The starting design was a 75-residue helical minibinder against the transcriptional repressor NrdR.

Target: MECPNCHKNASRVIDSRPSDENRAIRRRRECENCGFRFTTFERVERSPLLVIKNDGTREAFNRDKILHGVMMAAQKRPISSEQLDTLVDHVENEIRKQGLNEISSKDIGNLVMKELANLDDVAYIRFASIYRQFKDVSGFMEAMEDMMAKHDKE

Starting binder: MKELRRELKEILRKAKSREEFLREIRKLLERLISEAESEKEQQRIYEVVADFIVEIIEEREAPGVNFKEYKKMLN

Predicted starting complex, target first:
């Protein structure tokens, strides 16, 4: 591996430890030419996944964008950041299980909403209102009726 | 959007049931969405109505409050 200080390909690993909840290996390296010490992270390479936006443009899949969206929808709800992180992992895994290289942003939103509906129906509605353009009043009202019926049974 | 929230409160105050409330909300939405000049305005209208309904649900979850008692608290 090229040394960031002297640019020689002459480093050795002096320490390796799990990091990022076992999703990466943190390695401490020392250059054999100049003695410079630096840190590298080794992660599983994932296939590229493209998101097709509503306007037809494509961008790289970004799990943090999804996580931020569900965090906003879950404000003031009794939902932990760990539960939301797990939800996003489930969405990403479901997409990758399909073996697709591309997915529409609308399909991602539908997967998120499916997970949120099982977790908290209020967060589900807030997500739908913030990040999904409702096509008509009928679809919006059906969602509201379902939510209110769940909470108004007593 | 103050006017929209005021209309929502009035619909809630007058409604005798959840079904009547939702029916009047639907009428209001049909009008406002048809009059909206942009998709951004339509989206904002949906957001305000959803937030209002969420507020109803969240305040109902307070101990000892039902739909009719909740309506009184909004006056």
């Amino acid at each position: 591996m090229e040394c960031p200080n002297c640019h020689k390909n002459a480093s050795r690993v002096i320490d390796s430890r799990p990091s990022d909840e076992n999703r990466a290996i943190r390695r401490r390296r020392e250059c054999e030419n100049c003695g410079f010490r630096f840190t590298t992270f080794e992660r599983v390479e994932r296939s590229p996944l493209l998101v097709i936006k509503n306007d037809g443009t494509r961008e790289a899949f970004n799990r943090d964008k999804i996580l931020h969206g569900v965090m906003m929808a879950a404000q003031k709800r009794p939902i932990s950041s760990e539960q939301l992180d797990t939800l996003v992992d489930h969405v990403e895994n479901e997409i990758r299980k399909q073996g697709l290289n591309e997915i529409s942003s609308k399909d991602i939103g539908n997967l998120v909403m499916k997970e949120l509906a099982n977790l908290d129906d209020v967060a589900y509605i807030r997500f739908a209102s913030i990040y999904r353009q409702f096509k008509d009043v009928s679809g919006f009202m059906e969602a509201m009726e379902d939510m209110m019926a769940k909470h108004d049974k007593e | 959007m103050k006017e929209l929230r005021r209309e929502l409160k009035e619909i809630l105050r007058k409604a005798k049931s959840r079904e009547e409330f939702l029916r009047e909300i639907r009428k209001l939405l049909e009008r406002l969405i048809s009059e909206a000049e942009s998709e951004k305005e339509q989206q904002r209208i949906y957001e305000v109505v959803a937030d209002f309904i969420v507020e109803i649900i969240e305040e109902r979850e307070a101990p000892g409050v039902n739909f009719k008692e909740y309506k009184k608290m909004l006056n």

The binder laid its second and third helices against the target's C-terminal region. Its Phe21, Leu22, Leu29, Tyr46, Ile53 and Ile57 covered a nonpolar strip formed by target Val137, Phe140, Met141, Met144, Met147 and Met148. At the edges, binder Arg18 and Arg60 paired with target Asp152, and binder Glu58 and Glu61 with target Arg77. Throughout, mutations are in the binder, and residues numbered above 75 belong to the target. Every complex was modelled and every binding outcome predicted, with nothing measured.

## Mutant 1: I33T, Y46I, V49R, I57H

Ile33 had touched target Val137, Val49 Phe140, and Ile57 Met147, Met148 and His151. Tyr46 had lain against Phe134 and Phe140 while hydrogen-bonding to the backbone of Asp136 and Val137. Once these mutations were made, the predicted interaction was severely undermined. No reliable pose emerged. Placing polar or charged groups on a nonpolar surface may have contributed, but no single mutation could be blamed. The starting design remained the incumbent, the best so far.

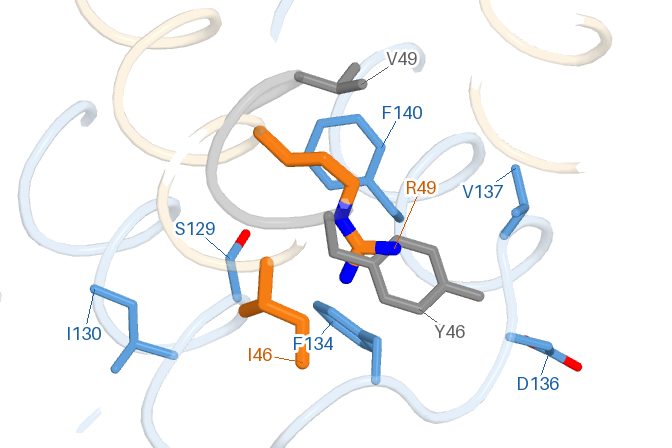
Y46I and V49R near target Phe134, Val137 and Phe140, with old side chains gray, new ones orange and target residues blue. These views use one predicted model apiece and draw its polar contacts as dashes; the text counts only contacts that most of the models share.

## Mutant 2: R60M

Arg60 had formed a salt bridge with target Asp152. With R60M in place, the binder was predicted to bind better. Methionine rested against His151 and Asp152, while binder Asn66 reached Asp152 and Phe67 reached Met148. Closer nonpolar packing apparently outweighed the lost ion pair, and R60M was carried forward.

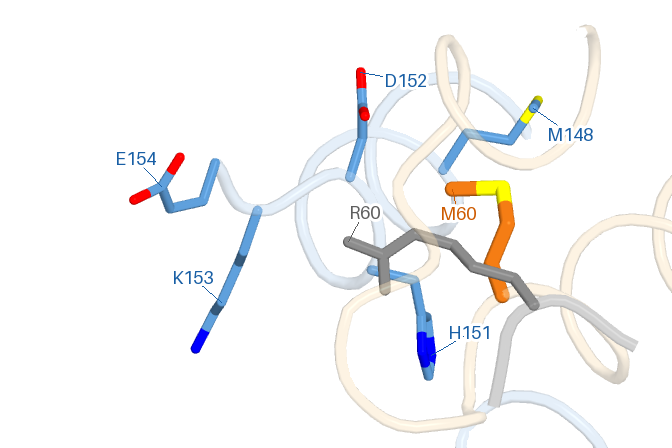
R60M beside target Met148, His151 and Asp152.

## Mutant 3: V49A

Val49 had contacted target Phe140. Once V49A was in the sequence, computed affinity was essentially unchanged. Alanine still reached the ring, suggesting that a methyl group sufficed here. The incumbent kept valine.

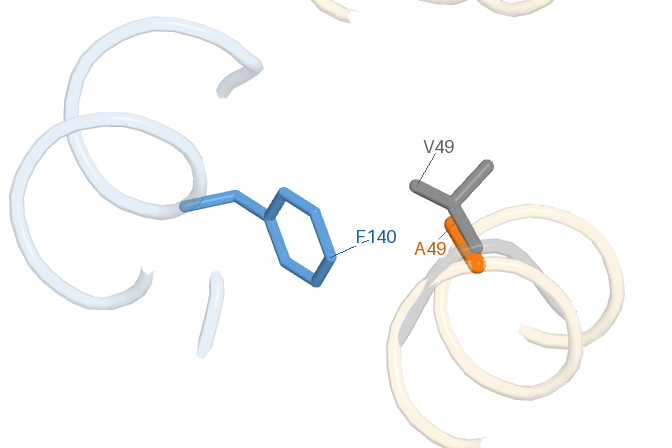
V49A beside target Phe140.

## Mutant 4: V54W

In the incumbent, Val54 touched target Ile125. Following V54W, the binder was expected to bind far less tightly. Tryptophan met Val122 and Arg126 instead, and binder Glu47 lost contact with Ser129. The bulky indole probably kept the third helix from seating closely.

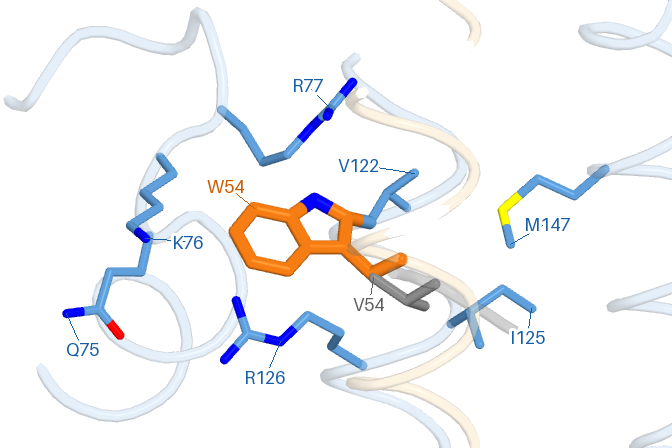
V54W among target Val122, Ile125 and Arg126.

## Mutant 5: E30N

Glu30 had leaned on target Val137. Once E30N was made, the modelled interaction stayed much as in the incumbent. Asparagine kept that contact, so the charge seemed dispensable. The mutation was not retained.

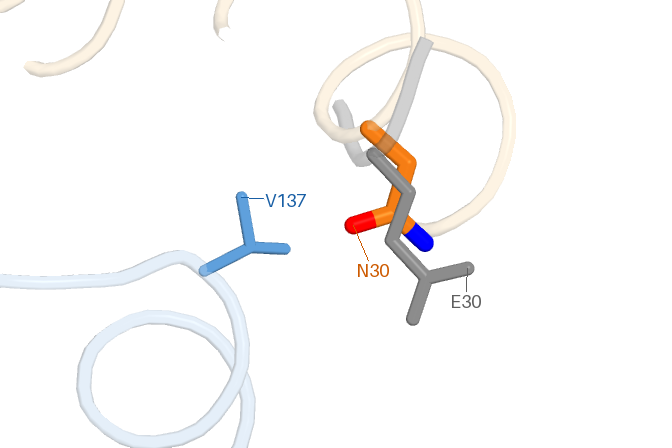
E30N beside target Val137.

## Mutant 6: R18K, R26L, Y46K, E61Q

Arg18 had paired with target Asp152 and Glu61 with Arg77. Arg26 had touched Met141, and Tyr46 had nestled among Phe134, Asp136, Val137 and Phe140. With these mutations in place, predicted binding was much worse. Lys18 kept its salt bridge and Leu26 its contact, but Lys46 gave up Asp136 and Val137, and Gln61 hydrogen-bonded to His151 without pairing with Arg77. Losing the ring and losing the acid were both plausible causes.

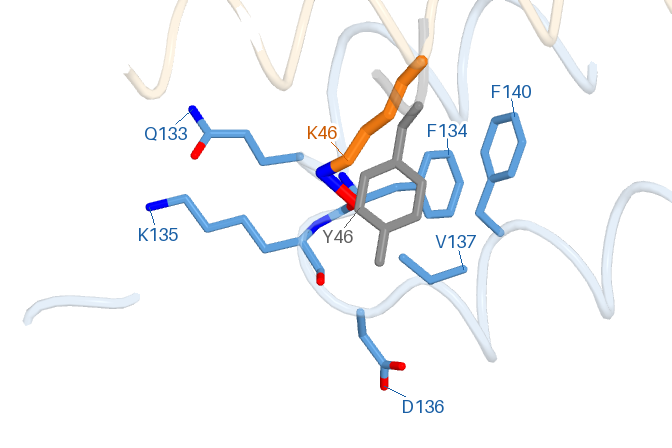
Y46K among target Phe134, Asp136, Val137 and Phe140.

## Mutant 7: I57V

Ile57 had sat against target Met147, Met148 and His151. Once I57V was in the sequence, predicted affinity was higher. Valine held the same partners, and binder Val54 now reached Met147. Trimming one carbon may have let the helix settle closer. I57V joined R60M in the incumbent.

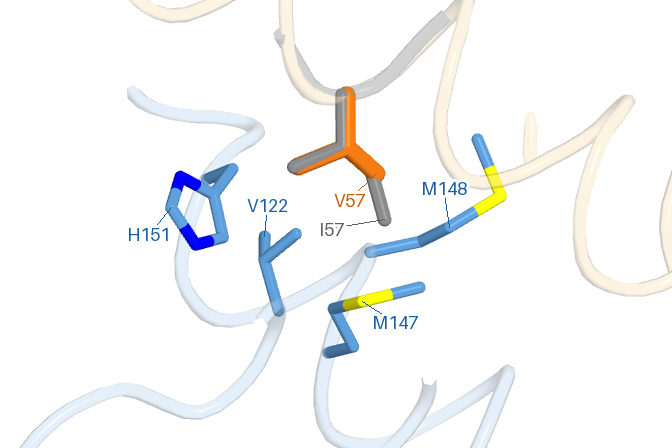
I57V against target Met147, Met148 and His151.

## Mutant 8: E61N

Glu61 had paired with target Arg77 and touched His151. Following E61N, the binder was expected to bind less tightly. Asparagine hydrogen-bonded to His151, but the salt bridge disappeared, and binder Val57 and Met60 lost Met148 and His151, respectively. A short, neutral amide apparently could not replace glutamate's reach and charge.

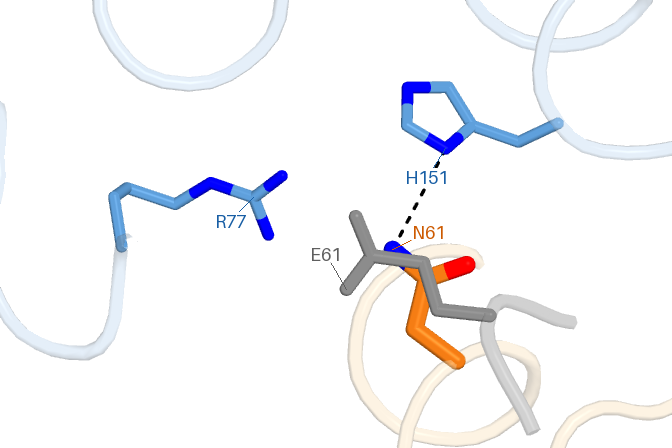
E61N near target Arg77 and His151.

## Mutant 9: L22V, Q43A, Y46N, M60H

Leu22 had touched target Met141, Glu145 and Met148, and Gln43 had met Arg132 and the Phe134 backbone. Tyr46 had occupied the site beside Phe140, while Met60 lay on His151 and Asp152. Once these mutations were made, the computed interaction was greatly weakened. The complex could not be modelled with confidence, so lost packing from the smaller side chains remained only a possible explanation.

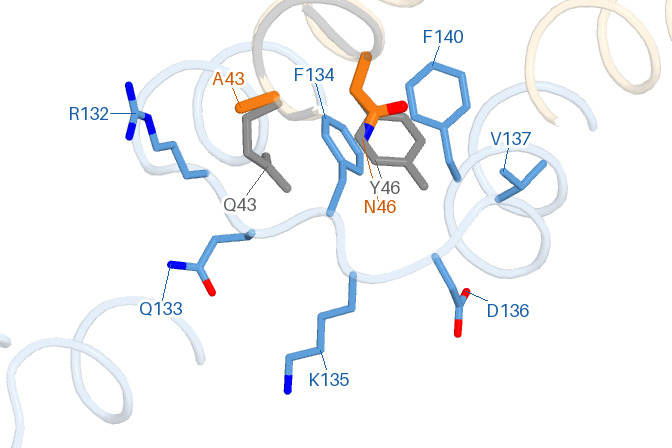
Y46N and Q43A laid onto the earlier design's pose, near target Arg132, Phe134 and Phe140.

## Mutant 10: L29V

Leu29 had contacted target Val137, Phe140 and Met141. With L29V in place, the binder was predicted to bind about as well. Valine no longer reached Met141, nor did binder Leu22, but Ala50 gained Met144, perhaps in compensation. Leucine stayed.

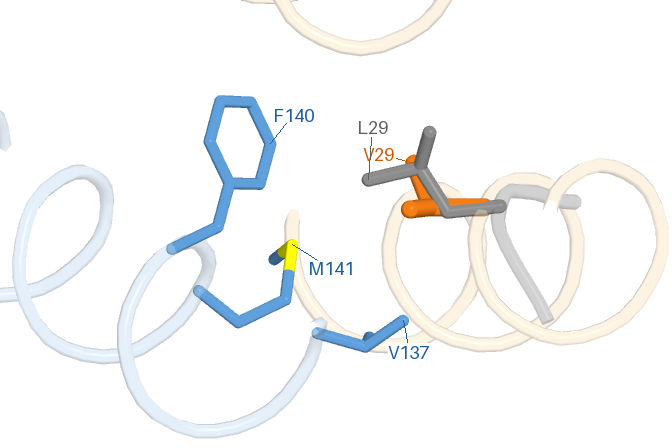
L29V near target Val137, Phe140 and Met141.

## Mutant 11: E30D

Glu30 still rested on target Val137. Once E30D was in the sequence, expected affinity was about the same. The shorter aspartate only grazed Val137, implying that this contact mattered little, and the incumbent stood.

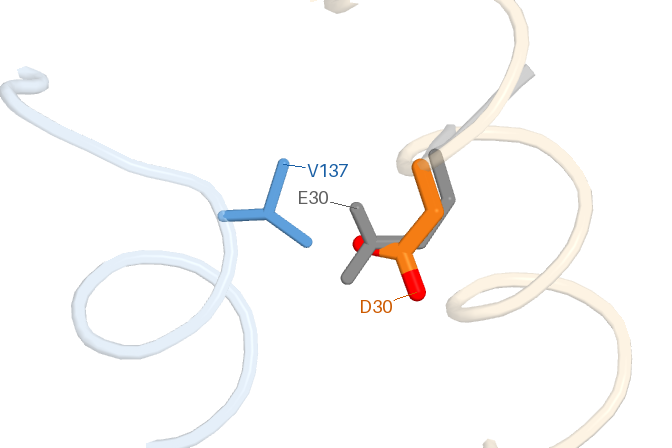
E30D beside target Val137.

## Mutant 12: K40E, Y46F, E47Q, V54I

Lys40 and Glu47 had only brushed target Arg132 and Ser129, respectively. Tyr46 had hydrogen-bonded to the backbone of Asp136 and Val137, and Val54 had touched Val122 and Met147. Following these mutations, the binder was predicted to bind more tightly. Phe46 kept the ring's contacts without the hydrogen bonds, Ile54 added Ile125 and Arg126, and Glu40 and Gln47 stayed marginal. Fuller packing at position 54 was a reasonable explanation, although no mutant isolated it. All four were carried forward.

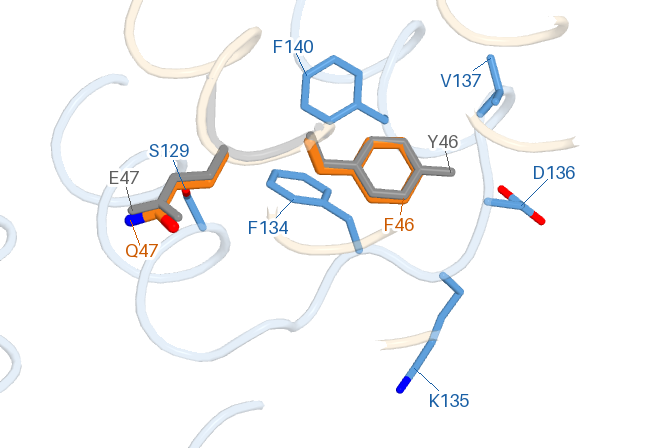
Y46F and E47Q near target Ser129, Phe134, Val137 and Phe140.

## Mutant 13: F21Q, R26K, L29F, E40P

Phe21 had covered target Met148, Arg26 had paired with Glu145, Leu29 had touched Val137, Phe140 and Met141, and Glu40 had skimmed Arg132. Once these mutations were made, the predicted interaction was badly undermined. Lys26 and Phe29 kept their partners, but Gln21 scarcely reached Met148, Pro40 made no lasting contact, and binder Leu22 and Ile25 lost Met141. Reduced cover of the methionines, crowding by Phe29 or helix distortion by proline could each have contributed.

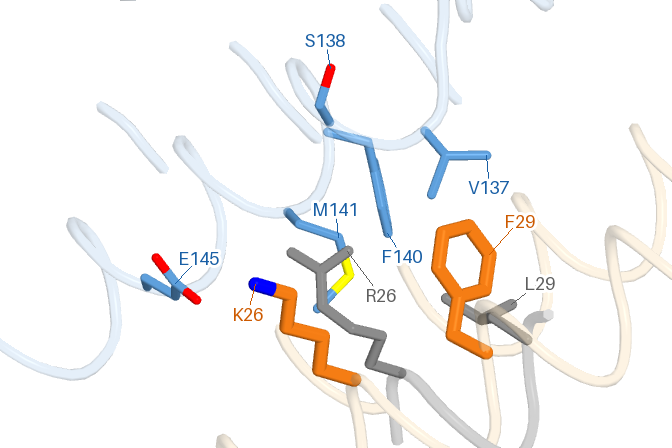
L29F and R26K near target Val137, Phe140, Met141 and Glu145.

## Mutant 14: R26I, E30V, I33E, F46Y

Arg26 had met target Met141 and Glu145, while Glu30, Ile33 and Phe46 had all touched Val137. With these mutations in place, modelled binding was about the same. Tyr46 restored the backbone hydrogen bonds, Ile26 kept Met141 without the salt bridge, Glu33 kept Val137, and Val30 grazed it. The effects were either small or offsetting, and none of the mutations was retained.

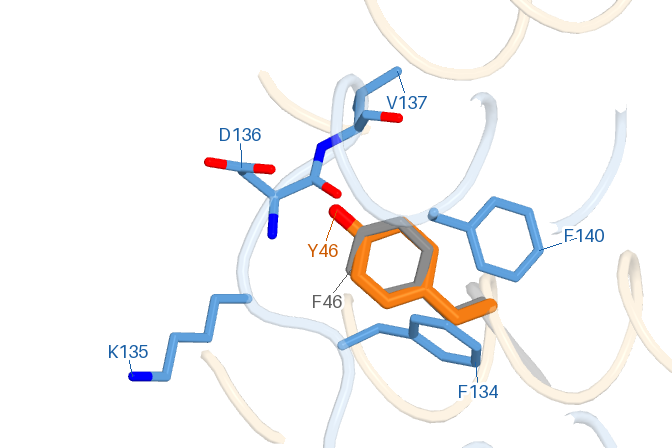
F46Y among target Phe134, Asp136, Val137 and Phe140.

## Mutant 15: R18E, E30K, Q43M, I53W

Arg18 had paired with target Asp152, Glu30 had touched Val137, Gln43 had bonded to the Phe134 backbone, and Ile53 had lain on Met144 and Met148. Once these mutations were in the sequence, computed affinity was far lower. Lys30 kept its contact, but Glu18 put a like charge near Asp152 and Met43 lost the hydrogen bond. Trp53 spread across Ile125, Phe140, Ala143, Met144 and Met147, while binder Phe21 and Val57 lost Met148. Repulsion and wedging by the indole were both likely costs.

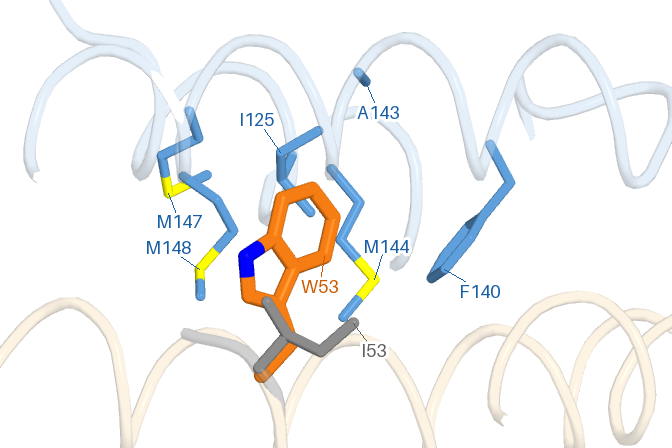
I53W among target Ile125, Phe140, Met144, Met147 and Met148.

## Mutant 16: R18H, R26H, E40F, F46Y

Arg18 and Arg26 had paired with target Asp152 and Glu145, respectively, Glu40 had brushed Arg132, and Phe46 had sat beside Phe140. Following these mutations, the binder was expected to bind about as tightly as the incumbent. Both salt bridges went, but His18 hydrogen-bonded to Asp152, Phe40 lay against Arg132, and Tyr46 bonded to the target backbone. Gains may have balanced losses, and the incumbent stood.

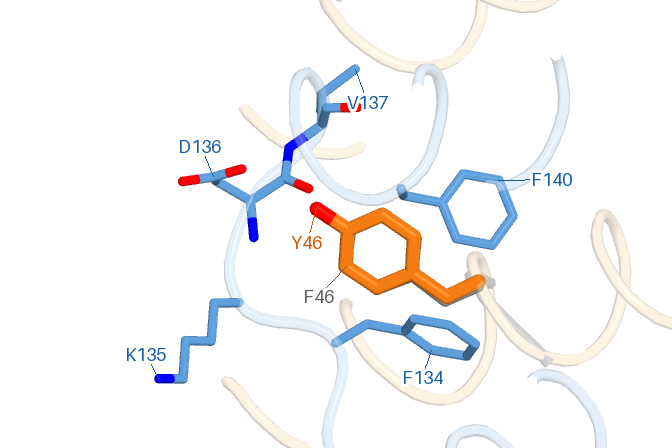
F46Y beside target Phe134, Asp136, Val137 and Phe140.

## Mutant 17: L22Y, L29Y, V49L, A50T

Leu22 had touched target Met141, Glu145 and Met148, while Leu29, Val49 and Ala50 had gathered around Phe140. Once these mutations were made, the predicted interaction was weakened. Tyr22 lost Met148, and Tyr29, Leu49 and Thr50 all lost Phe140, although Thr50 hydrogen-bonded to Ser129. Together, the larger side chains probably displaced the helices along the strip.

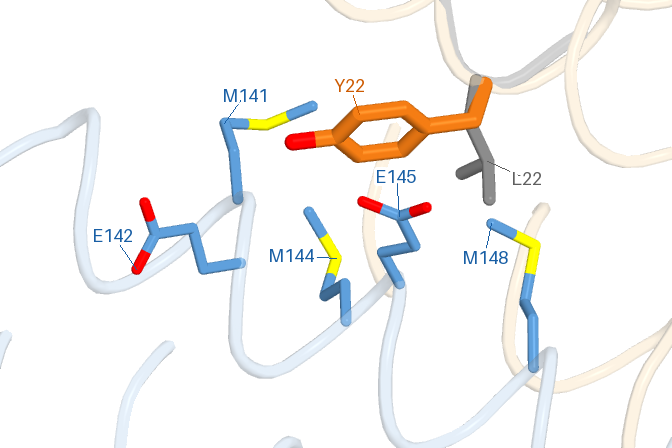
L22Y near target Met141, Glu145 and Met148.

## Mutant 18: E30N

Glu30 touched target Val137 in this incumbent too. With E30N in place, predicted binding was again about the same. Asparagine made only glancing contact, consistent with a tolerant edge position, and was not kept.

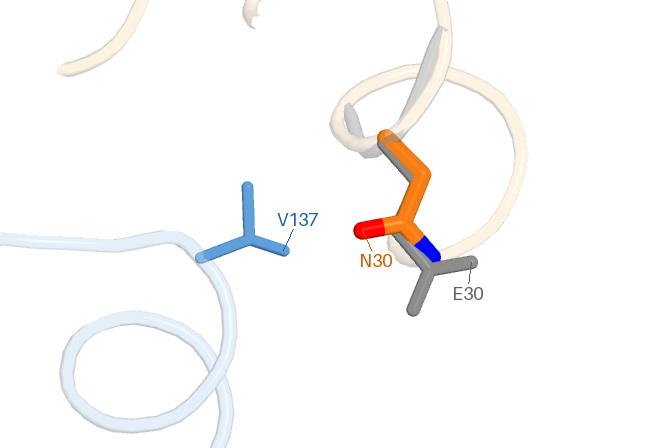
E30N next to target Val137.

## Mutant 19: I53Y

Ile53 had rested on target Met144 and Met148. Once I53Y was in the sequence, predicted affinity was much lower. Tyrosine kept both, added Met147 and hydrogen-bonded to the Met144 backbone. However, binder Leu22 and Val57 lost Met148, and Ile54 lost Met147. Like tryptophan here, a large ring seemed to gain contacts at its neighbours' expense.

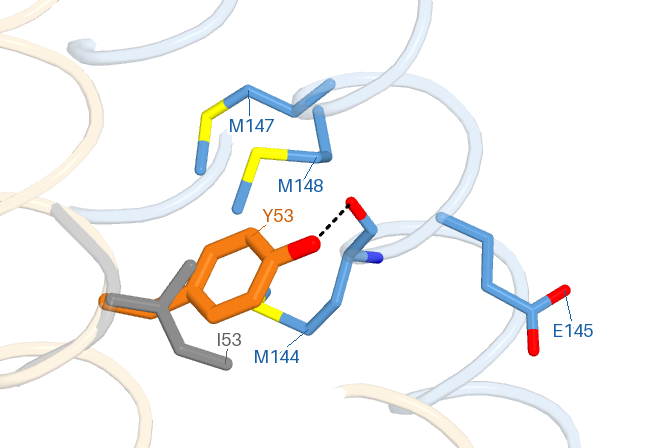
I53Y against target Met144, Met147 and Met148.

## The resulting design

The best design was mutant 12, carrying K40E, Y46F, E47Q, V54I, I57V and R60M. It was predicted to bind far better than the start, with a confidently modelled interface.

Final binder: MKELRRELKEILRKAKSREEFLREIRKLLERLISEAESEEEQQRIFQVVADFIIEIVEEMEAPGVNFKEYKKMLN

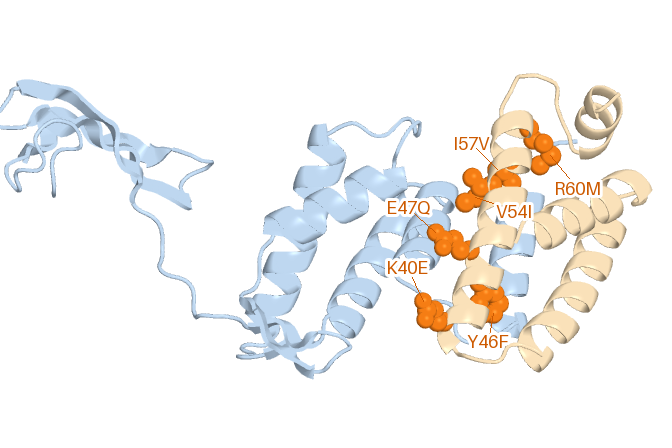
The final complex, with the target pale blue, the binder pale orange and side chains that differ from the start as orange spheres.

## What this target wants

The predictions favored close nonpolar cover of the target strip from Val137 to Met148. On the binder's third helix, that meant moderate aliphatic side chains at Ile53, Ile54 and Val57, methionine at 60, and a ring at 46, either phenylalanine or tyrosine. Phe21, Leu22 and Leu29 completed the cover from the second helix. At the edges, the predictions favored glutamate at 61 facing target Arg77 and, less certainly, a positive charge or hydrogen-bond donor at 18 facing target Asp152. Position 30 was tolerant, and positions 29 and 49 accepted smaller nonpolar residues.

The clearest things to avoid were large aromatics at 53 or 54 and a short neutral residue at 61. Evidence from combined mutations also argued against a nonaromatic residue at 46, an acid at 18, and enlarging several side chains around target Phe140 at once.